Antibody binding to a Pseudomonas DUF2511 protein

A tryptophan, flanked in its loop by an arginine and an isoleucine, marks this site on the DUF2511 domain-containing protein from Pseudomonas. The binder is an antibody Fv. All structures and binding outcomes here are computed predictions, not measurements.

Target sequence: MLKEMVGTGLLLAAFALVGCSGQDEGKEVSAKDFGDDWPFTVSSVQLFCEPNPPKAFMKAPDGSFYALNASAKRFAQQRGWLEVKRVLKPSRWIEGVPADYLTISQQAIELCPQS

Starting antibody: VH: EVQLVESGGGLIQPGGSLRLSCVVSGFDIDDSGISWIRQAPGKGLEWVSVIHWVGVTLYADSVKGRFTISRDSSQNTLYLQMNSLRAEDTAVYYCARLYGRNFAWGQGTLVTVSS VL: DIQMTQSPSPLSASVGDRVTITCQASQDVRKFVNWYQQKPGKAPKLLIHDASKLQAGVPSRFSGSGSGTDFTFTISSLQPEDIATYYCQQNLSFPLTFGGGTKVEIK

Numbering runs sequentially along each chain. Antibody residues are marked heavy or light, and all others belong to the target. Each round changes the parent, the best design so far.

1. Heavy Gly33 and light Asn91 hydrogen-bond through their backbones to target Asp100 and Trp93, respectively. Heavy Leu58 touches Ile94, and light Phe32 touches Asp36 and Arg92. Does combining heavy Gly33Arg and Leu58Ile with light Phe32Ile and Asn91Tyr sacrifice predicted binding strength? Prediction: Yes, severely, and the parent stays. No reliable bound structure emerges, so contacts cannot explain the loss. Arginine may not fit where glycine sits.

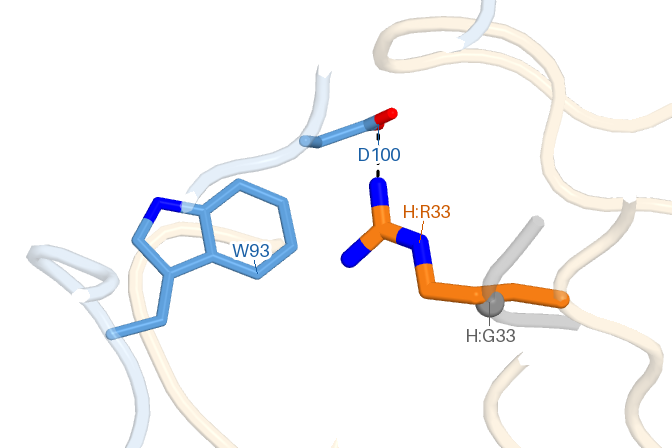
Heavy Gly33Arg near target Trp93 and Asp100, with the old side chain gray, the new one orange and target residues blue. Each close-up shows one of several predicted models, with close polar atoms joined by dashes; only those that persist from model to model count as bonds in the text.

2. Light Ser93, in CDR-L3, only grazes target Trp93. Does light Ser93Ile retain, exceed or fall short of the parent's modelled binding? Prediction: It retains it and is not adopted. Isoleucine also just brushes Trp93, so its added hydrophobic surface probably goes unused.

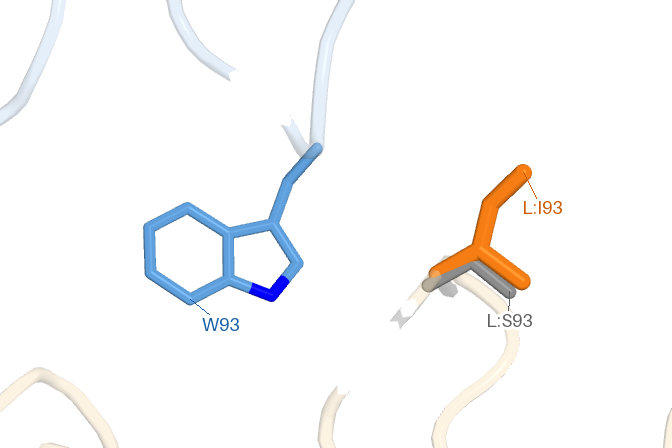
Light Ser93Ile beside target Trp93.

3. Heavy Leu58 touches Ile94, heavy Tyr99 touches Asp100, light Asn91 bonds to Trp93, and light Phe94 rests against Trp93 and Ile94. What is the expected effect of heavy Leu58Pro and Tyr99Met with light Asn91Asp and Phe94Leu? Prediction: They are expected to enhance binding, and this becomes the parent. Light Asp91 adds a salt bridge and a backbone hydrogen bond to Arg92. Heavy Met99, light Leu94 and light Leu96 gather around Trp93, while heavy Pro58 keeps the Ile94 contact. Charge pairing and aliphatic packing around the indole may both contribute.

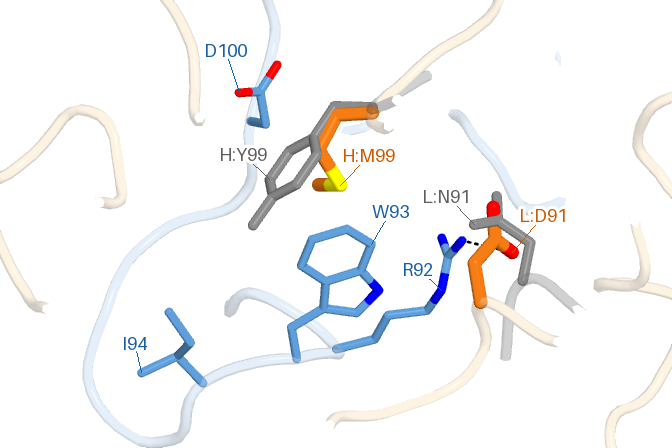
Heavy Tyr99Met and light Asn91Asp with target Arg92, Trp93, Ile94 and Asp100.

4. Light Phe32, in CDR-L1, lies against Asp36 and Arg92. Is light Phe32Leu predicted to make the better binder? Prediction: No, it is comparable, and the parent stays. Leucine loses Asp36 but still meets Arg92, suggesting that an aromatic ring is dispensable here.

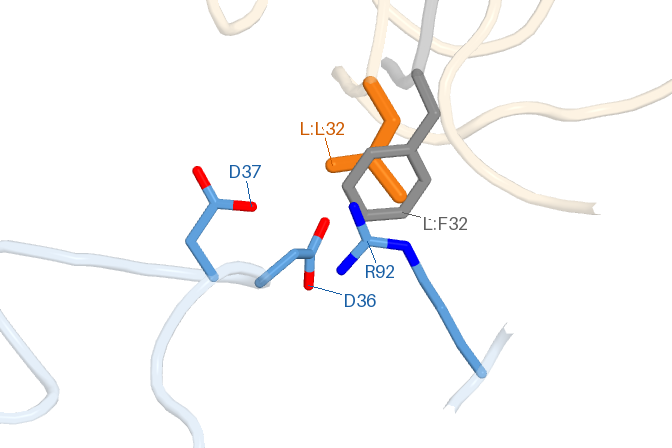
Light Phe32Leu with target Asp36, Asp37 and Arg92.

5. Heavy Asp28 touches Ala70, heavy Met99 touches Trp93 and Asp100, light Phe32 touches Asp36 and Arg92, and light Asp91 pairs with Arg92. Do heavy Asp28Ile and Met99Lys with light Phe32Tyr and Asp91Trp weaken or strengthen the modelled association? Prediction: They weaken it and are dropped. Heavy Ile28 makes no lasting contact. Light Tyr32 and light Trp91 reach Asp37, but the Arg92 salt bridge disappears and heavy Lys99 sits near that arginine. Trading attraction for repulsion plausibly hurts.

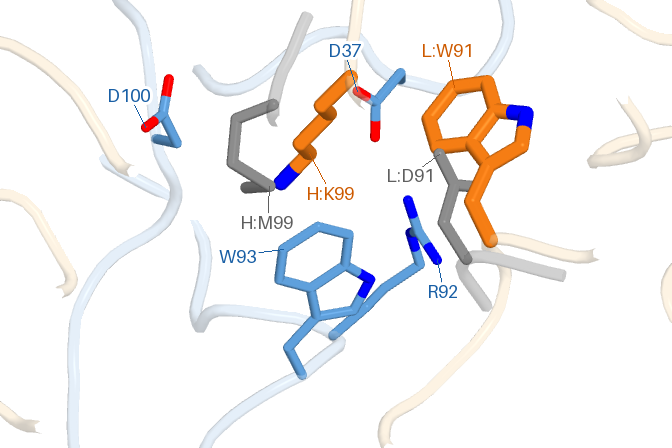
Heavy Met99Lys and light Asp91Trp with target Asp37, Arg92, Trp93 and Asp100.

6. Light Leu94, in CDR-L3, rests against Trp93. What is the likely effect of the reversal light Leu94Phe? Prediction: Likely a loss in binding, so leucine stays. Phenylalanine touches both Trp93 and Ile94, but light Leu96 loses its Trp93 contact. The larger ring seems to disturb its neighbor's packing.

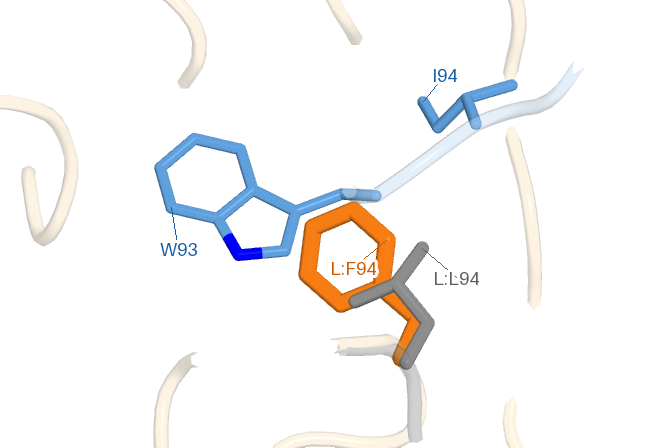
Light Leu94Phe with target Trp93 and Ile94.

7. Heavy Asp31 contacts Asn69 and Ala70, and heavy Ser32 hydrogen-bonds to Asp100. Heavy Arg97 touches Leu102, and light Leu94 touches Trp93. Do heavy Asp31Tyr, Ser32Asp and Arg97Lys with light Leu94Val sacrifice computed binding strength? Prediction: Yes, and the parent stays. Heavy Tyr31 gains Leu102, heavy Lys97 nearly loses it, and light Val94 leans on Ile94. Heavy Asp32 puts negative charge beside Asp100, whose bond to heavy Gly33 disappears. Repulsion is a plausible cause, though no change is isolated.

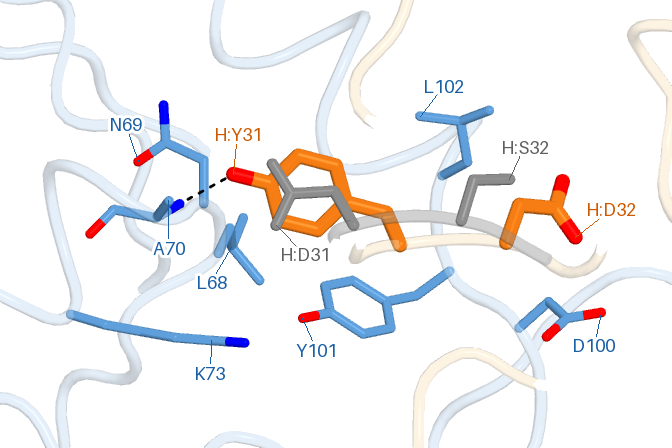
Heavy Asp31Tyr and Ser32Asp with target Asn69, Ala70, Asp100 and Leu102.

8. In CDR-H2, heavy Trp53 lies against Leu88, Pro98, Asp100 and Tyr101, while heavy Val54 and heavy Val56 touch Val97. Light Asp91 pairs with Arg92. Do heavy Trp53Thr, Val54Ser and Val56Ile with light Asp91His retain, exceed or fall short of the parent's predicted binding? Prediction: They fall far short and are dropped. Heavy Ile56 keeps its contacts, but heavy Thr53 and heavy Ser54 scarcely reach the target, and light His91 offers Arg92 a hydrogen bond instead of a salt bridge. Small polar side chains probably leave this largely hydrophobic patch uncovered.

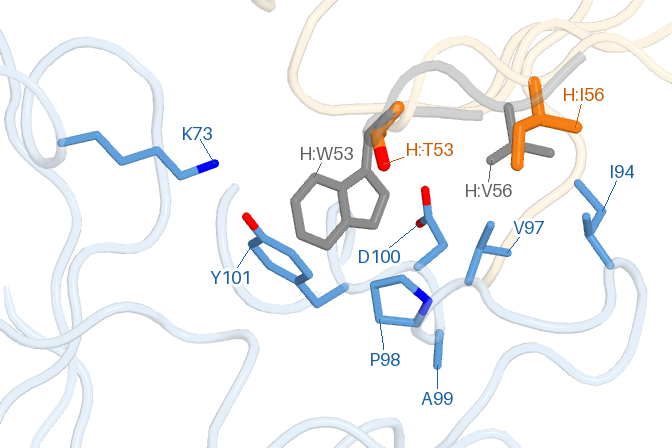
Heavy Trp53Thr and Val56Ile with target Ile94, Val97, Pro98, Asp100 and Tyr101.

9. In CDR-H1, heavy Phe27 grazes Gln106, heavy Asp31 contacts Asn69 and Ala70, and heavy Ser32 contacts Asp100 and Leu102. Light Leu94 touches Trp93. What is the expected effect of heavy Phe27Gln, Asp31Ala and Ser32Tyr with light Leu94Pro? Prediction: They are expected to diminish binding greatly, and the parent stays. The complex is too uncertain to read contacts from. Tyrosine might crowd the interface, or proline might distort CDR-L3.

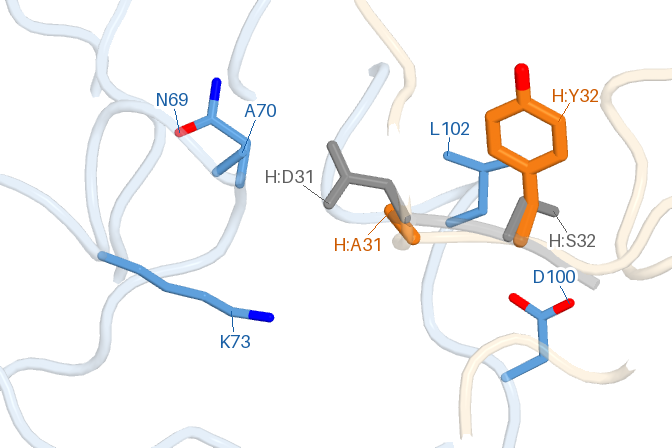
Heavy Asp31Ala and Ser32Tyr with target Asn69, Ala70, Asp100 and Leu102.

10. Heavy Trp53 covers the patch around Pro98 and hydrogen-bonds to the Ala99 backbone. Light Phe32 touches Asp36 and Arg92, while light Leu94 and light Leu96 touch Trp93. Is heavy Trp53Met with light Phe32Tyr, Leu94Lys and Leu96Phe predicted to be the better binder? Prediction: No, it is far worse and is dropped. The light-chain replacements still reach Arg92 or Trp93, but the antibody shifts, heavy Met53 touches only Tyr101 and Leu102, and heavy Gly33 loses Asp100. As in round 8, losing the broad indole may remove an anchor, though other changes accompany it both times.

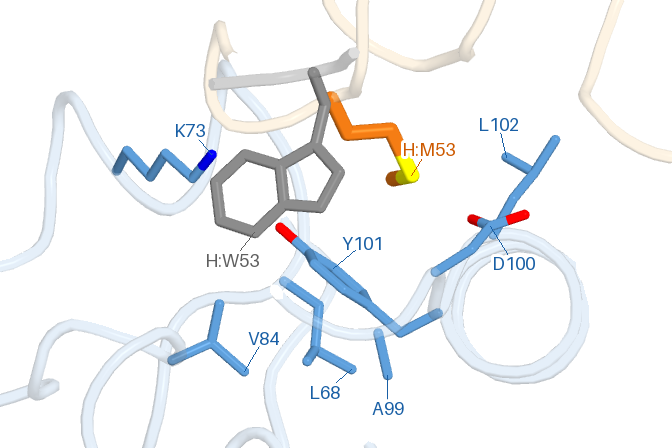
Heavy Trp53Met with target Ala99, Asp100, Tyr101 and Leu102.

11. Light Phe32 touches Asp36 and Arg92, and light Leu96 touches Trp93. Do light Phe32Val and Leu96His weaken or strengthen the computed association? Prediction: They weaken it, and the parent stays. Light Val32 loses Arg92, and light His96 sets a more polar group against Trp93. Either could outweigh gains elsewhere, including a salt bridge from heavy Arg101 to Asp37.

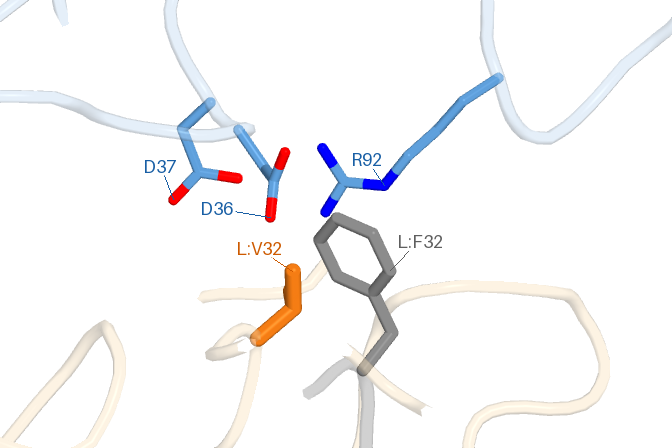
Light Phe32Val with target Asp36, Asp37 and Arg92.

12. Heavy Arg101, in CDR-H3, leans on Phe34 and bonds through its backbone to Thr103. What is the likely effect of heavy Arg101Trp? Prediction: Likely no real change, so arginine stays. Tryptophan keeps Phe34 and exchanges the Thr103 bond for packing and a hydrogen bond with Asp37, apparently an even trade.

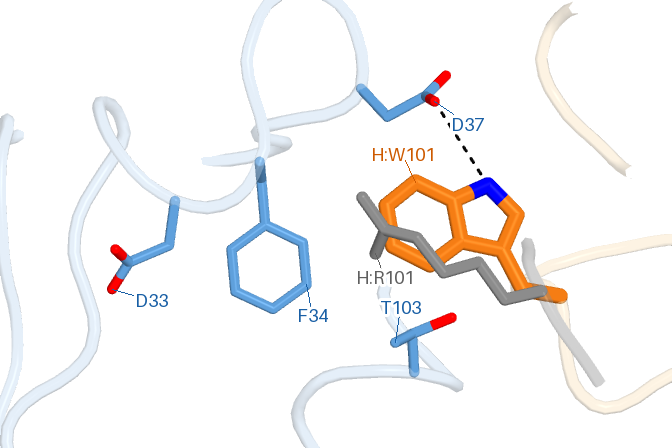
Heavy Arg101Trp with target Asp33, Phe34, Asp37 and Thr103.

13. Heavy Val54 touches Val97 and Pro98. Does heavy Val54Asp sacrifice modelled binding strength? Prediction: No, strength is preserved, though the change is not adopted. Aspartate keeps only Pro98, and light Arg30 and light Phe32 lose Asp36. The lost contacts appear to matter little.

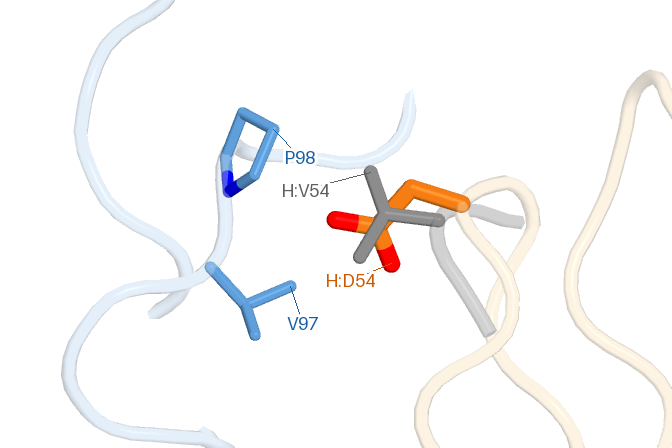
Heavy Val54Asp with target Val97 and Pro98.

14. Heavy His52, in CDR-H2, touches Ile94, Val97 and Pro98 and hydrogen-bonds to the Pro98 backbone. Does heavy His52Trp retain, exceed or fall short of the parent's predicted binding? Prediction: It exceeds it and becomes the parent. Tryptophan keeps the hydrogen bond and spreads across Ser91, Trp93, Ile94, Val97, Ala99 and Asp100. The larger ring probably fills this loop better while still supplying an NH donor.

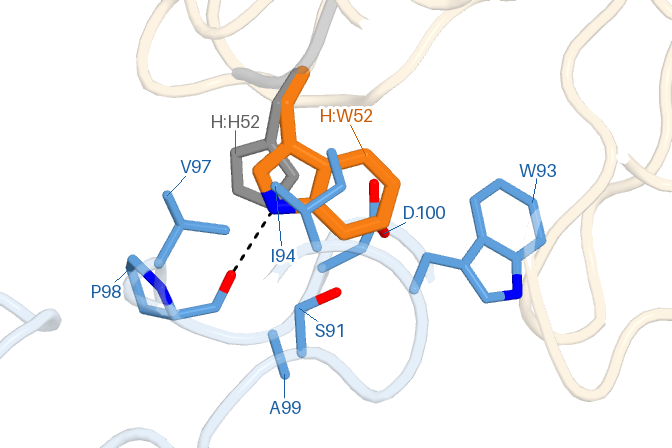
Heavy His52Trp with target Ser91, Trp93, Ile94 and Val97 through Asp100.

15. Heavy Ser32 hydrogen-bonds to Asp100 and touches Leu102. Light Asp50, in CDR-L2, sits near the like-charged Asp37. What is the expected effect of heavy Ser32Ala with light Asp50Arg? Prediction: They are expected to enhance binding, and both are carried forward. Light Arg50 forms a salt bridge with Asp37, although it lies near Arg92. Heavy Ala32 keeps Leu102 but gives up the hydrogen bond. The charge reversal is a plausible reason, but neither change is tested alone.

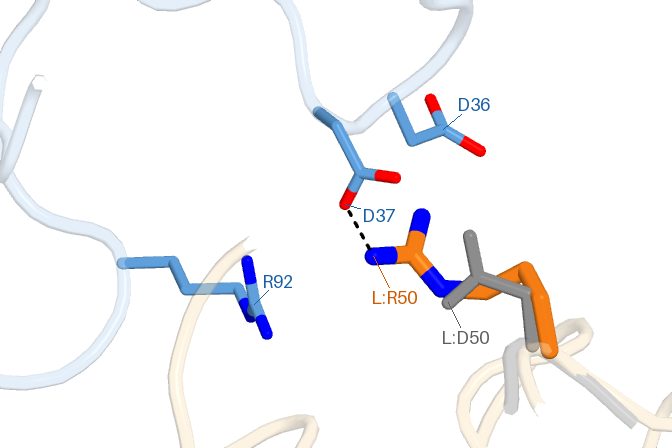
Light Asp50Arg with target Asp36, Asp37 and Arg92.

16. Heavy Asp31 touches Asn69, bonds to the Ala70 backbone and forms a salt bridge with Lys73. Is heavy Asp31Leu predicted to make the better binder? Prediction: No, it is comparable, and the parent stays. Leucine lies against Asn69 and Leu102, and heavy Trp53 gains a bond to the Pro98 backbone, perhaps offsetting the lost polar contacts.

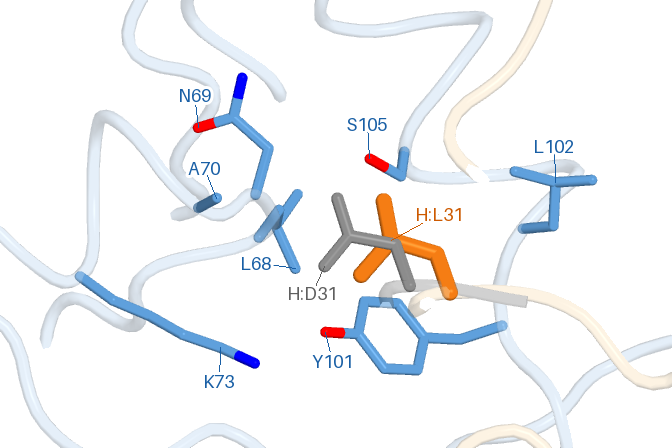
Heavy Asp31Leu with target Asn69, Ala70, Lys73 and Leu102.

The best design comes from round 15 and is predicted to bind far better than the start. It carries heavy Ser32Ala, His52Trp, Leu58Pro and Tyr99Met, with light Asp50Arg, Asn91Asp and Phe94Leu.

Final antibody: VH: EVQLVESGGGLIQPGGSLRLSCVVSGFDIDDAGISWIRQAPGKGLEWVSVIWWVGVTPYADSVKGRFTISRDSSQNTLYLQMNSLRAEDTAVYYCARLMGRNFAWGQGTLVTVSS VL: DIQMTQSPSPLSASVGDRVTITCQASQDVRKFVNWYQQKPGKAPKLLIHRASKLQAGVPSRFSGSGSGTDFTFTISSLQPEDIATYYCQQDLSLPLTFGGGTKVEIK

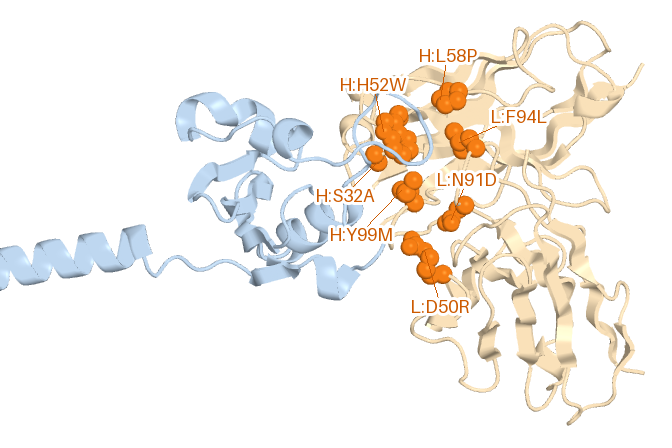
The whole final complex, with the target pale blue, the antibody pale orange and side chains that differ from the start as orange spheres.

The predictions favor broad coverage of the target from Ser91 to Tyr101. Tryptophans at heavy 52 and 53 supply both packing and hydrogen bonds to the target backbone, with the clearer evidence at heavy 52. Around target Trp93, the favored side chains are nonaromatic and hydrophobic: heavy Met99, light Leu94 and light Leu96. The favored designs also match charges, with light Asp91 facing Arg92 and light Arg50 facing Asp37, and keep heavy 32 and 33 small beside Asp100. Heavy 31, 54 and 101 and light 32 and 93 each tolerate a replacement without predicted gain.

The predictions disfavor phenylalanine at light 94. On the weaker evidence of combined changes, they also argue against replacing heavy Trp53, putting bulk or negative charge at heavy 32, enlarging heavy Gly33, and giving up the salt bridge to Arg92.